# Shaping a minibinder for a Hymenobacter outer membrane efflux protein

The target is an outer membrane efflux protein from Hymenobacter, or possibly one domain of it.

Target sequence: MKKIYVAALLLAGFMAPSAAQAGNGDESLKSRAAVLTRRMSETTKLDEGQYLKVKQLNLRMLGEVADIKARYNGTPALDEQLSQVQMRYEWDLAAILWPRQMAAYTQSKLNVTAFNGR

The site is largely helical, running from the target's Glu80 past Met87, Glu90 and Trp91, through a loop at Leu97 and Trp98, and on to Met102. The starting design is a 93-residue minibinder with three helices.

Starting sequence: SLIRLLIQETKQTLKQLRKIMRDLRKEIKKLEAKIAASGGKEPEEAEKEEAAEGVETPTVEAQRNEIHLQIAKRMYASYEKLLKRLEAELAAS

Predicted structure:
């Protein structure tokens, strides 16, 4: 409970960088972030600078989702915690993408895939 | 005792949550003001330049601010639910 609130509170702290970068030895998260970023690039037509920023954001987001699932799997708080990660992610993404790219992202089902426990 | 420690941790979390919600409300008001200040402008010339620049125009900035405003409102509503749950837990303890 307490660590959930701390993670949520950091989100509302106005672009505070997440200290929960994925560990250097977590190659599964890095691979999943690369796949997700490639799909997003195909959908939204990311330029090179956007691609790098989105890849880093995706790695952080997947690490946060993994932490939330590990802590709250099987509890009623799980969906709320994932929703908070999603809102923070979309906030940061909207700062990287052009509005037309952000609309394309929203119409895609990529965010459903990322937050549904895959 | 363990119960006393949990109560103190909940009180600290409530204090932090209230601060974050105040800051988020200020951000919502700031975004609303930015959108209102840009709402009477004629955006058609600025939109024609979107593909050529990669540069944020006033119309693009207004659209981004609207996106952020909607996300901020969802965040505030989510935190408000959490606040009420924590207040109820503390009152029951």
């Amino acid at each position: 409970m307490k660590k959930i609130y701390v993670a949520a509170l950091l989100l509302a702290g106005f672009m505070a960088p997440s200290a929960a970068q994925a560990g250097n030895g977590d190659e599964s998260l890095k691979s999943r972030a690369a796949v997700l970023t490639r799909r997003m690039s195909e959908t939204t037509k990311l330029d090179e600078g956007q691609y790098l920023k989105v890849k880093q954001l995706n790695l952080r987001m997947l690490g946060e989702v993994a932490d939330i699932k590990a802590r709250y799997n099987g509890t009623p708080a799980l969906d709320e915690q994932l929703s908070q990660v999603q809102m923070r992610y979309e906030w940061d993404l909207a700062a990287i993408l052009w509005p037309r790219q952000m609309a394309a992202y929203t119409q895609s089902k990529l965010n459903v895939t990322a937050f549904n426990g895959r | 005792s363990l119960i006393r420690l949990l109560i103190q941790e909940t009180k600290q979390t409530l204090k932090q949550l209230r601060k974050i919600m105040r800051d988020l409300r200020k951000e919502i008001k700031k975004l609303e003001a930015k959108i209102a200040a840009s709402g009477g402008k004629e955006p058609e010339e600025a939109e024609k330049e979107e593909a050529a620049e990669g540069v944020e125009t006033p119309t693009v900035e207004a659209q981004r601010n609207e996106i952020h405003l909607q996300i901020a409102k969802r965040m505030y509503a989510s935190y408000e639910k959490l606040l009420k749950r924590l207040e109820a837990e503390l009152a029951a303890s």

All structures and outcomes here are computed predictions, and none comes from an experiment. Each round makes one change to the binder in the best design so far.

## The binder's second helix and the following loop

Q: Val55 only grazes target Trp98. Will the target be bound less tightly with isoleucine in place of Val55?

A: No, about equally tightly, by prediction. Isoleucine also just grazes that ring, although the pose shifts, so its extra carbon seems to add little. Valine stays.

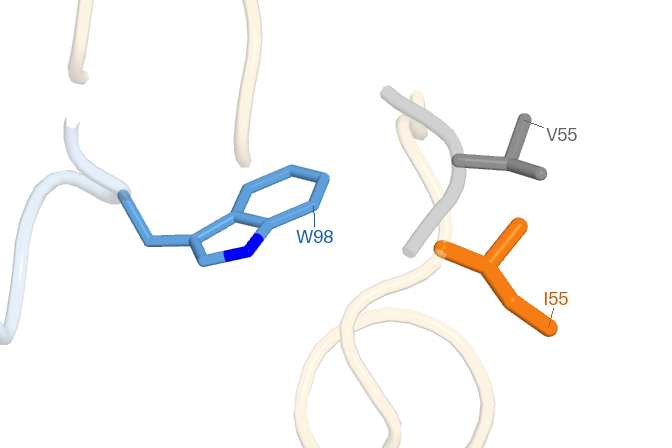
Isoleucine (orange) in place of Val55 (gray) near target Trp98 (blue), with the old binder laid onto the new pose. Here and below, any dashes link polar atoms that lie close in one sampled model; the text counts only contacts that most of the models share.

Q: Glu50 has no lasting contact with the target. Good or bad for binding: aspartate in place of Glu50?

A: Neither, in the prediction. The pose shifts, but the shorter acid finds no steady partner either, and glutamate is kept.

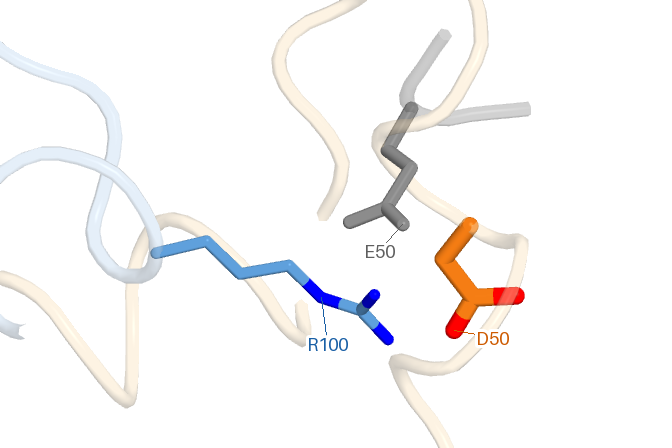
Aspartate in place of Glu50, with target Arg100.

## The middle of the third helix

Q: Ile71 rests against target Met87, Glu90 and Trp91. If glutamine in place of Ile71 were the only difference, would binding remain the same?

A: No, predicted binding falls sharply. Glutamine touches target Trp91 and hydrogen-bonds to the backbone of target Glu90, but the binder moves and two salt bridges disappear: Arg74 to target Glu90 and Arg85 to target Glu80. A polar amide probably suits this greasy patch poorly. Isoleucine stays.

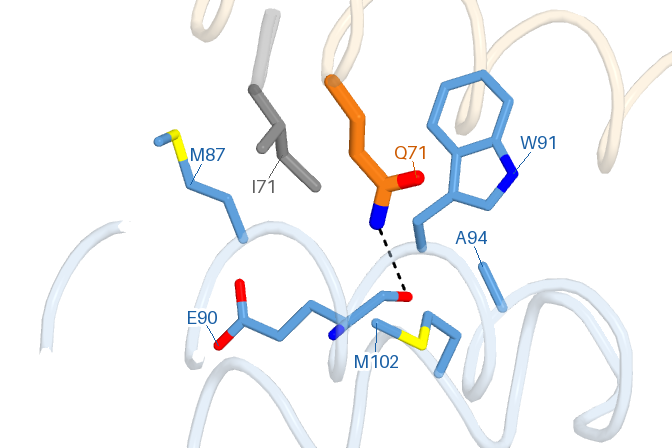
Glutamine in place of Ile71, with target Met87, Glu90 and Trp91.

Q: Ser78 barely reaches target Glu80, Gln84 and Met87. Could you help me understand how phenylalanine in place of Ser78 affects recognition of the target?

A: Predicted recognition improves. The ring lies against all three and target Ser83, probably covering surface that serine is too small to fill. The pose adjusts, binder Tyr79 gains a hydrogen bond to target Gln84, and binder Ile71 leaves target Met87. Phe78 is carried forward.

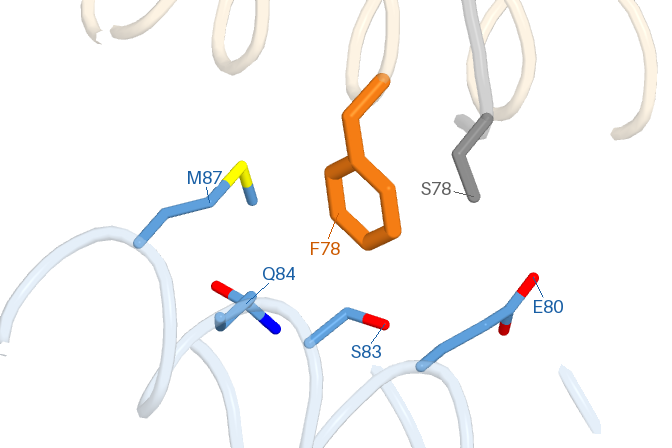
Phenylalanine in place of Ser78, with target Glu80, Ser83, Gln84 and Met87.

Q: Ala72 just brushes target Trp91. Will the target be bound less tightly with leucine in place of Ala72?

A: Yes, less tightly, as modelled. Leucine does press against the tryptophan, and binder Ile20 gains contact with target Met15, so the contacts alone do not explain the loss. The larger side chain may crowd its neighbours. Alanine stays.

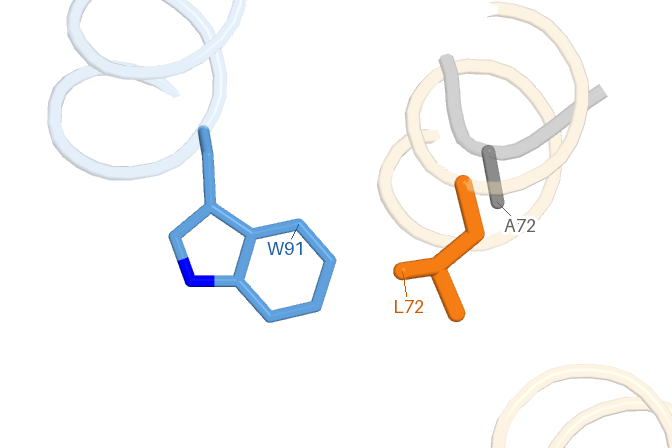
Leucine in place of Ala72, beside target Trp91.

## Along the second and third helices

Q: Ala51 makes no steady contact with the target. Good or bad for binding: glutamate in place of Ala51?

A: Neither good nor bad is the prediction. Glutamate likewise stays clear of the target, so its charge presumably has little to act on. The change is dropped.

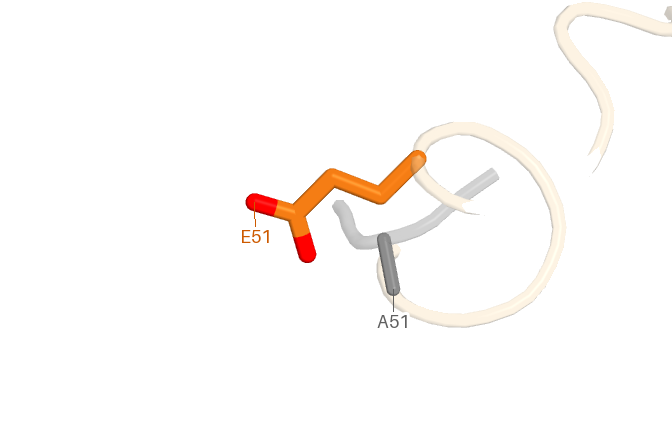
Glutamate in place of Ala51, with no target residue close enough to draw.

Q: Arg85 forms a salt bridge with target Glu80. With asparagine in place of Arg85 and nothing else altered, would binding remain the same?

A: Yes, computed binding stays about level. Asparagine has no stable partner on the target, which suggests that the bridge contributes little, as is common for ion pairs exposed to water. Arginine is retained.

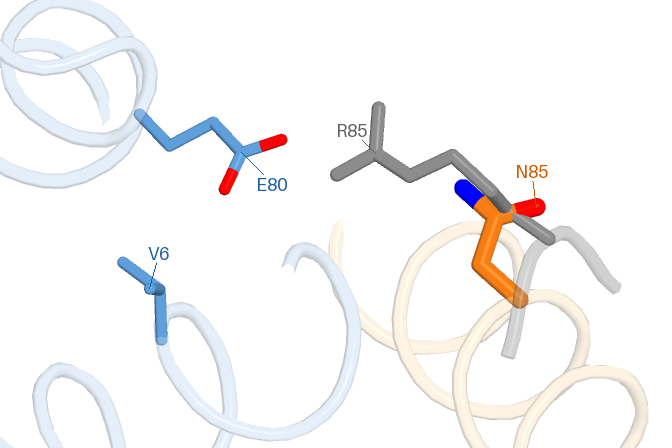
Asparagine in place of Arg85, with target Val6 and Glu80.

Q: His68 nestles against target Trp91, Ala94 and Ala95 and hydrogen-bonds to that tryptophan's backbone. What does threonine in place of His68 do to recognition?

A: Predicted recognition suffers greatly. Threonine still touches the tryptophan but loses the hydrogen bond and both alanines. Binder Ala72 settles against target Trp91, while binder Tyr79 loses its bond to target Gln84. Threonine is probably too short to replace a ring that supplies both packing and a polar contact. Histidine stays.

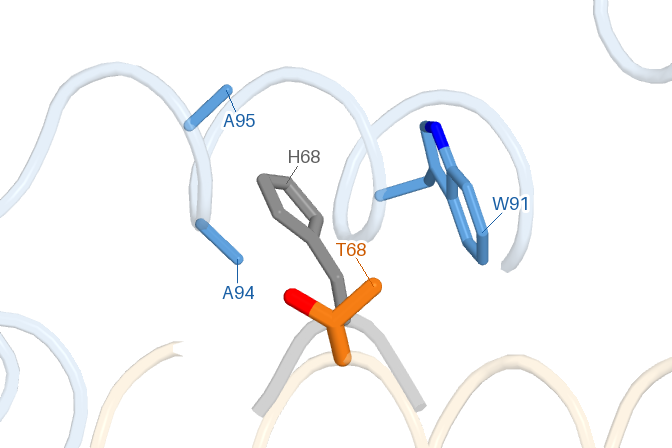
Threonine in place of His68, with target Trp91, Ala94 and Ala95.

## The first helix and the target's N-terminal stretch

Q: Leu6 lightly touches target Ile4. Will the target be bound less tightly with valine in place of Leu6?

A: No, it is expected to be held about as tightly. Valine sits against target Ile4 and Tyr5, but these lie outside the main site and seem to count for little. Leucine remains.

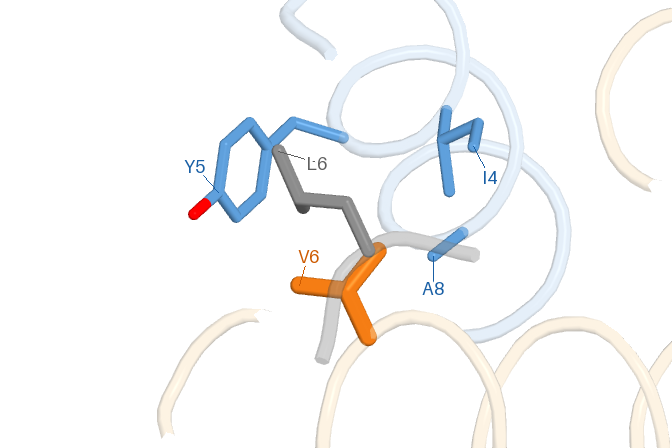
Valine in place of Leu6, with target Ile4, Tyr5 and Ala8.

Q: Ile20 leans on target Phe14. Good or bad for binding: methionine in place of Ile20?

A: Neither, as computed. The more flexible methionine holds no consistent contact, so this touch on the target appears dispensable. Isoleucine stays.

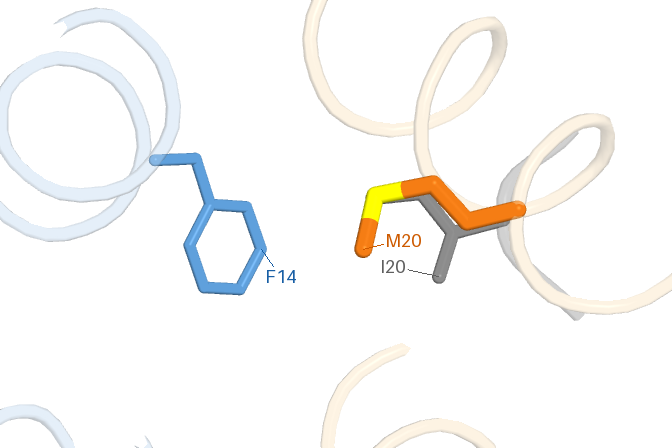
Methionine in place of Ile20, with target Phe14.

## Around the target's Trp91

Q: Ala72 sits at the very edge of target Trp91. If valine in place of Ala72 were the only difference, would binding remain the same?

A: No, modelled binding decreases. Valine hardly touches the ring either. Since leucine also loses ground here, the position probably prefers a small side chain, and alanine is kept.

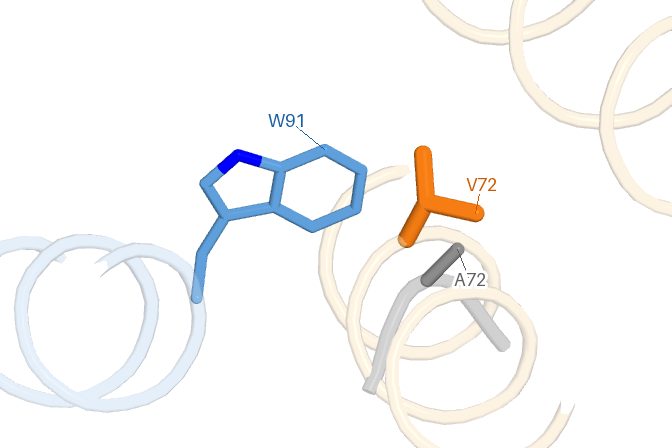
Valine in place of Ala72, beside target Trp91.

Q: Leu31, on the first helix, skims target Trp91. How does phenylalanine in place of Leu31 affect recognition?

A: Recognition is predicted to suffer. Phenylalanine packs against the tryptophan, and binder Glu50 now touches target Arg100 and hydrogen-bonds to its backbone. These gains leave the decline unexplained, though the rigid ring may fit awkwardly. Leucine stays.

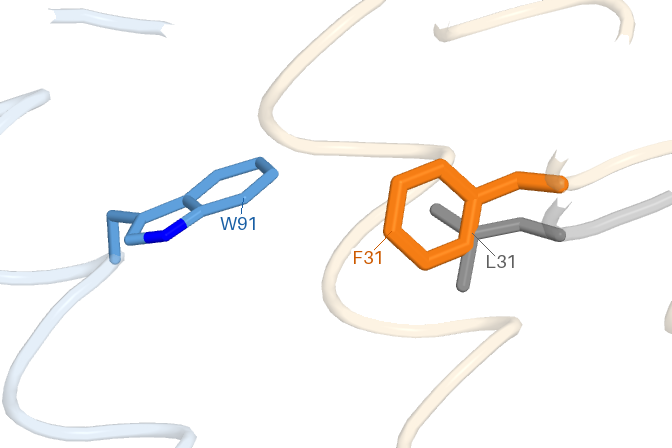
Phenylalanine in place of Leu31, beside target Trp91.

## The flanks of the interface

Q: Leu82, on the third helix, contacts target Leu10. Will the target be bound less tightly with lysine in place of Leu82?

A: No, more tightly, according to the prediction. Lysine lies against target Glu80, where its positive charge may be welcome, although no salt bridge appears between them. The pose also shifts: binder Glu44 meets target Arg100, and binder Glu47 touches target Trp98 and hydrogen-bonds to that arginine's backbone. Meanwhile, binder Glu56 leaves target Trp98, and binder Arg64 loses its bond to the backbone of target Ala94. The gain could be local or come from this reseating. Lys82 is carried forward alongside Phe78.

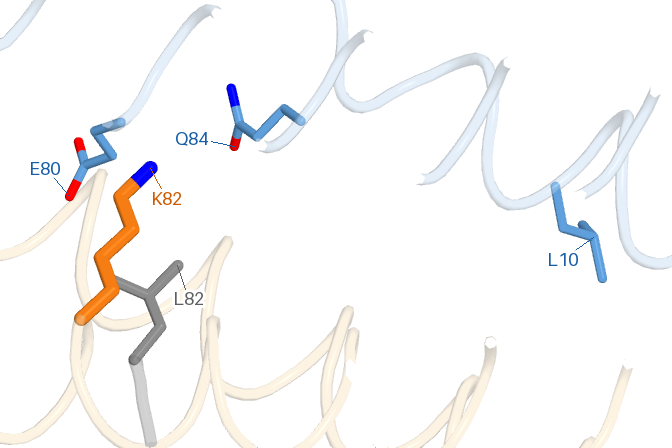
Lysine in place of Leu82, with target Leu10, Glu80 and Gln84.

Q: Thr13, on the first helix, rests on target Phe14. Good or bad for binding: tyrosine in place of Thr13?

A: Neither, by prediction. Tyrosine spreads across target Leu11, Phe14 and Met15, yet extra contact with this stretch again seems to bring little. Threonine remains.

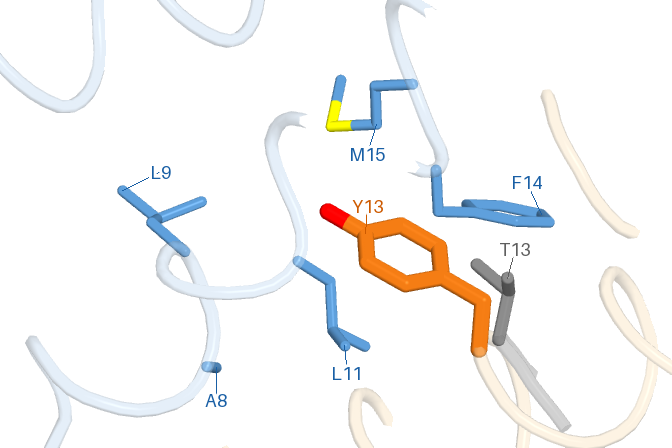
Tyrosine in place of Thr13, with target Leu11, Phe14 and Met15.

Q: Glu47, on the second helix, touches target Trp98 and Arg100, making a salt bridge and a backbone hydrogen bond with the arginine. With leucine in place of Glu47, would binding remain the same?

A: Yes, predicted binding is about the same. Leucine keeps none of these contacts, and binder Glu44 also leaves the arginine. However, binder Glu56 returns to target Trp98 and binder Arg64 to the backbone of target Ala94, so the two arrangements may be worth about the same. Glutamate stays.

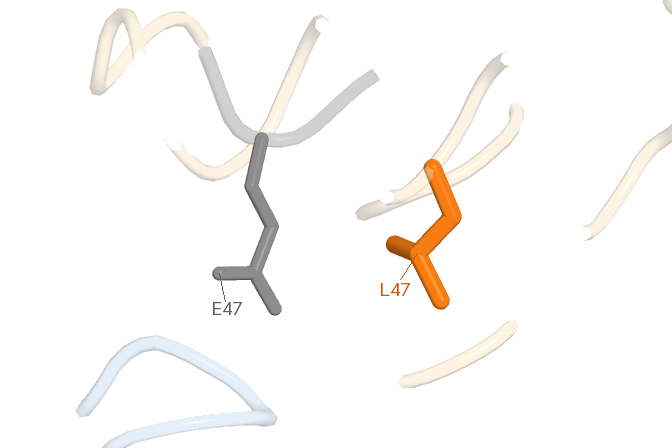
Leucine in place of Glu47, with the old binder laid onto the new pose and no target residue close enough to draw.

## Facing the target's Met87

Q: Met75, on the third helix, lies across target Met87 and Trp91. Could you explain the effect of valine in place of Met75 on recognition?

A: Modelled recognition suffers badly. Valine keeps the contact with target Met87 but loses the tryptophan, and the pose shifts. Binder Glu44 and Glu47 give up contacts around target Trp98 and Arg100, while binder Glu50 and Glu56 gain some there and binder Arg64 regains the backbone of target Ala94. A short, branched side chain probably cannot span the surface that methionine covers. Methionine stays.

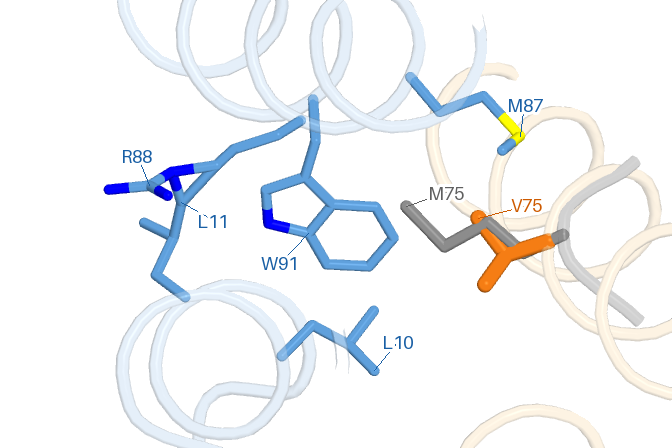
Valine in place of Met75, with target Met87, Arg88 and Trp91.

## The whole interface

The best design overall has phenylalanine in place of Ser78 and lysine in place of Leu82. It is predicted to be far better than the start, and its interface is modelled with confidence.

Final sequence: SLIRLLIQETKQTLKQLRKIMRDLRKEIKKLEAKIAASGGKEPEEAEKEEAAEGVETPTVEAQRNEIHLQIAKRMYAFYEKKLKRLEAELAAS

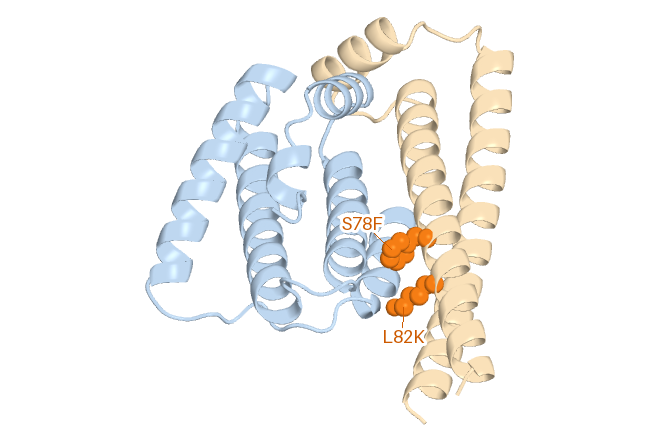
The final complex, with the target pale blue, the binder pale orange, and the changed side chains, Phe78 and Lys82, as orange spheres.

The predictions favor a binder whose third helix follows the target from Glu80 to Met102. Three binder positions around target Trp91 appear to carry the interface: histidine at 68 for packing and a backbone hydrogen bond, a hydrophobic isoleucine at 71, and a long, flexible methionine at 75. Further along, they favor an aromatic ring at 78 and lysine over leucine at 82, near target Glu80.

Added contact with the target's N-terminal stretch brings no clear predicted gain, and the salt bridges from binder positions 47 and 85 each seem dispensable. The predictions argue against shortening the binder's side chains at 68 or 75, making 71 polar, or adding bulk beside target Trp91 from positions 31 or 72.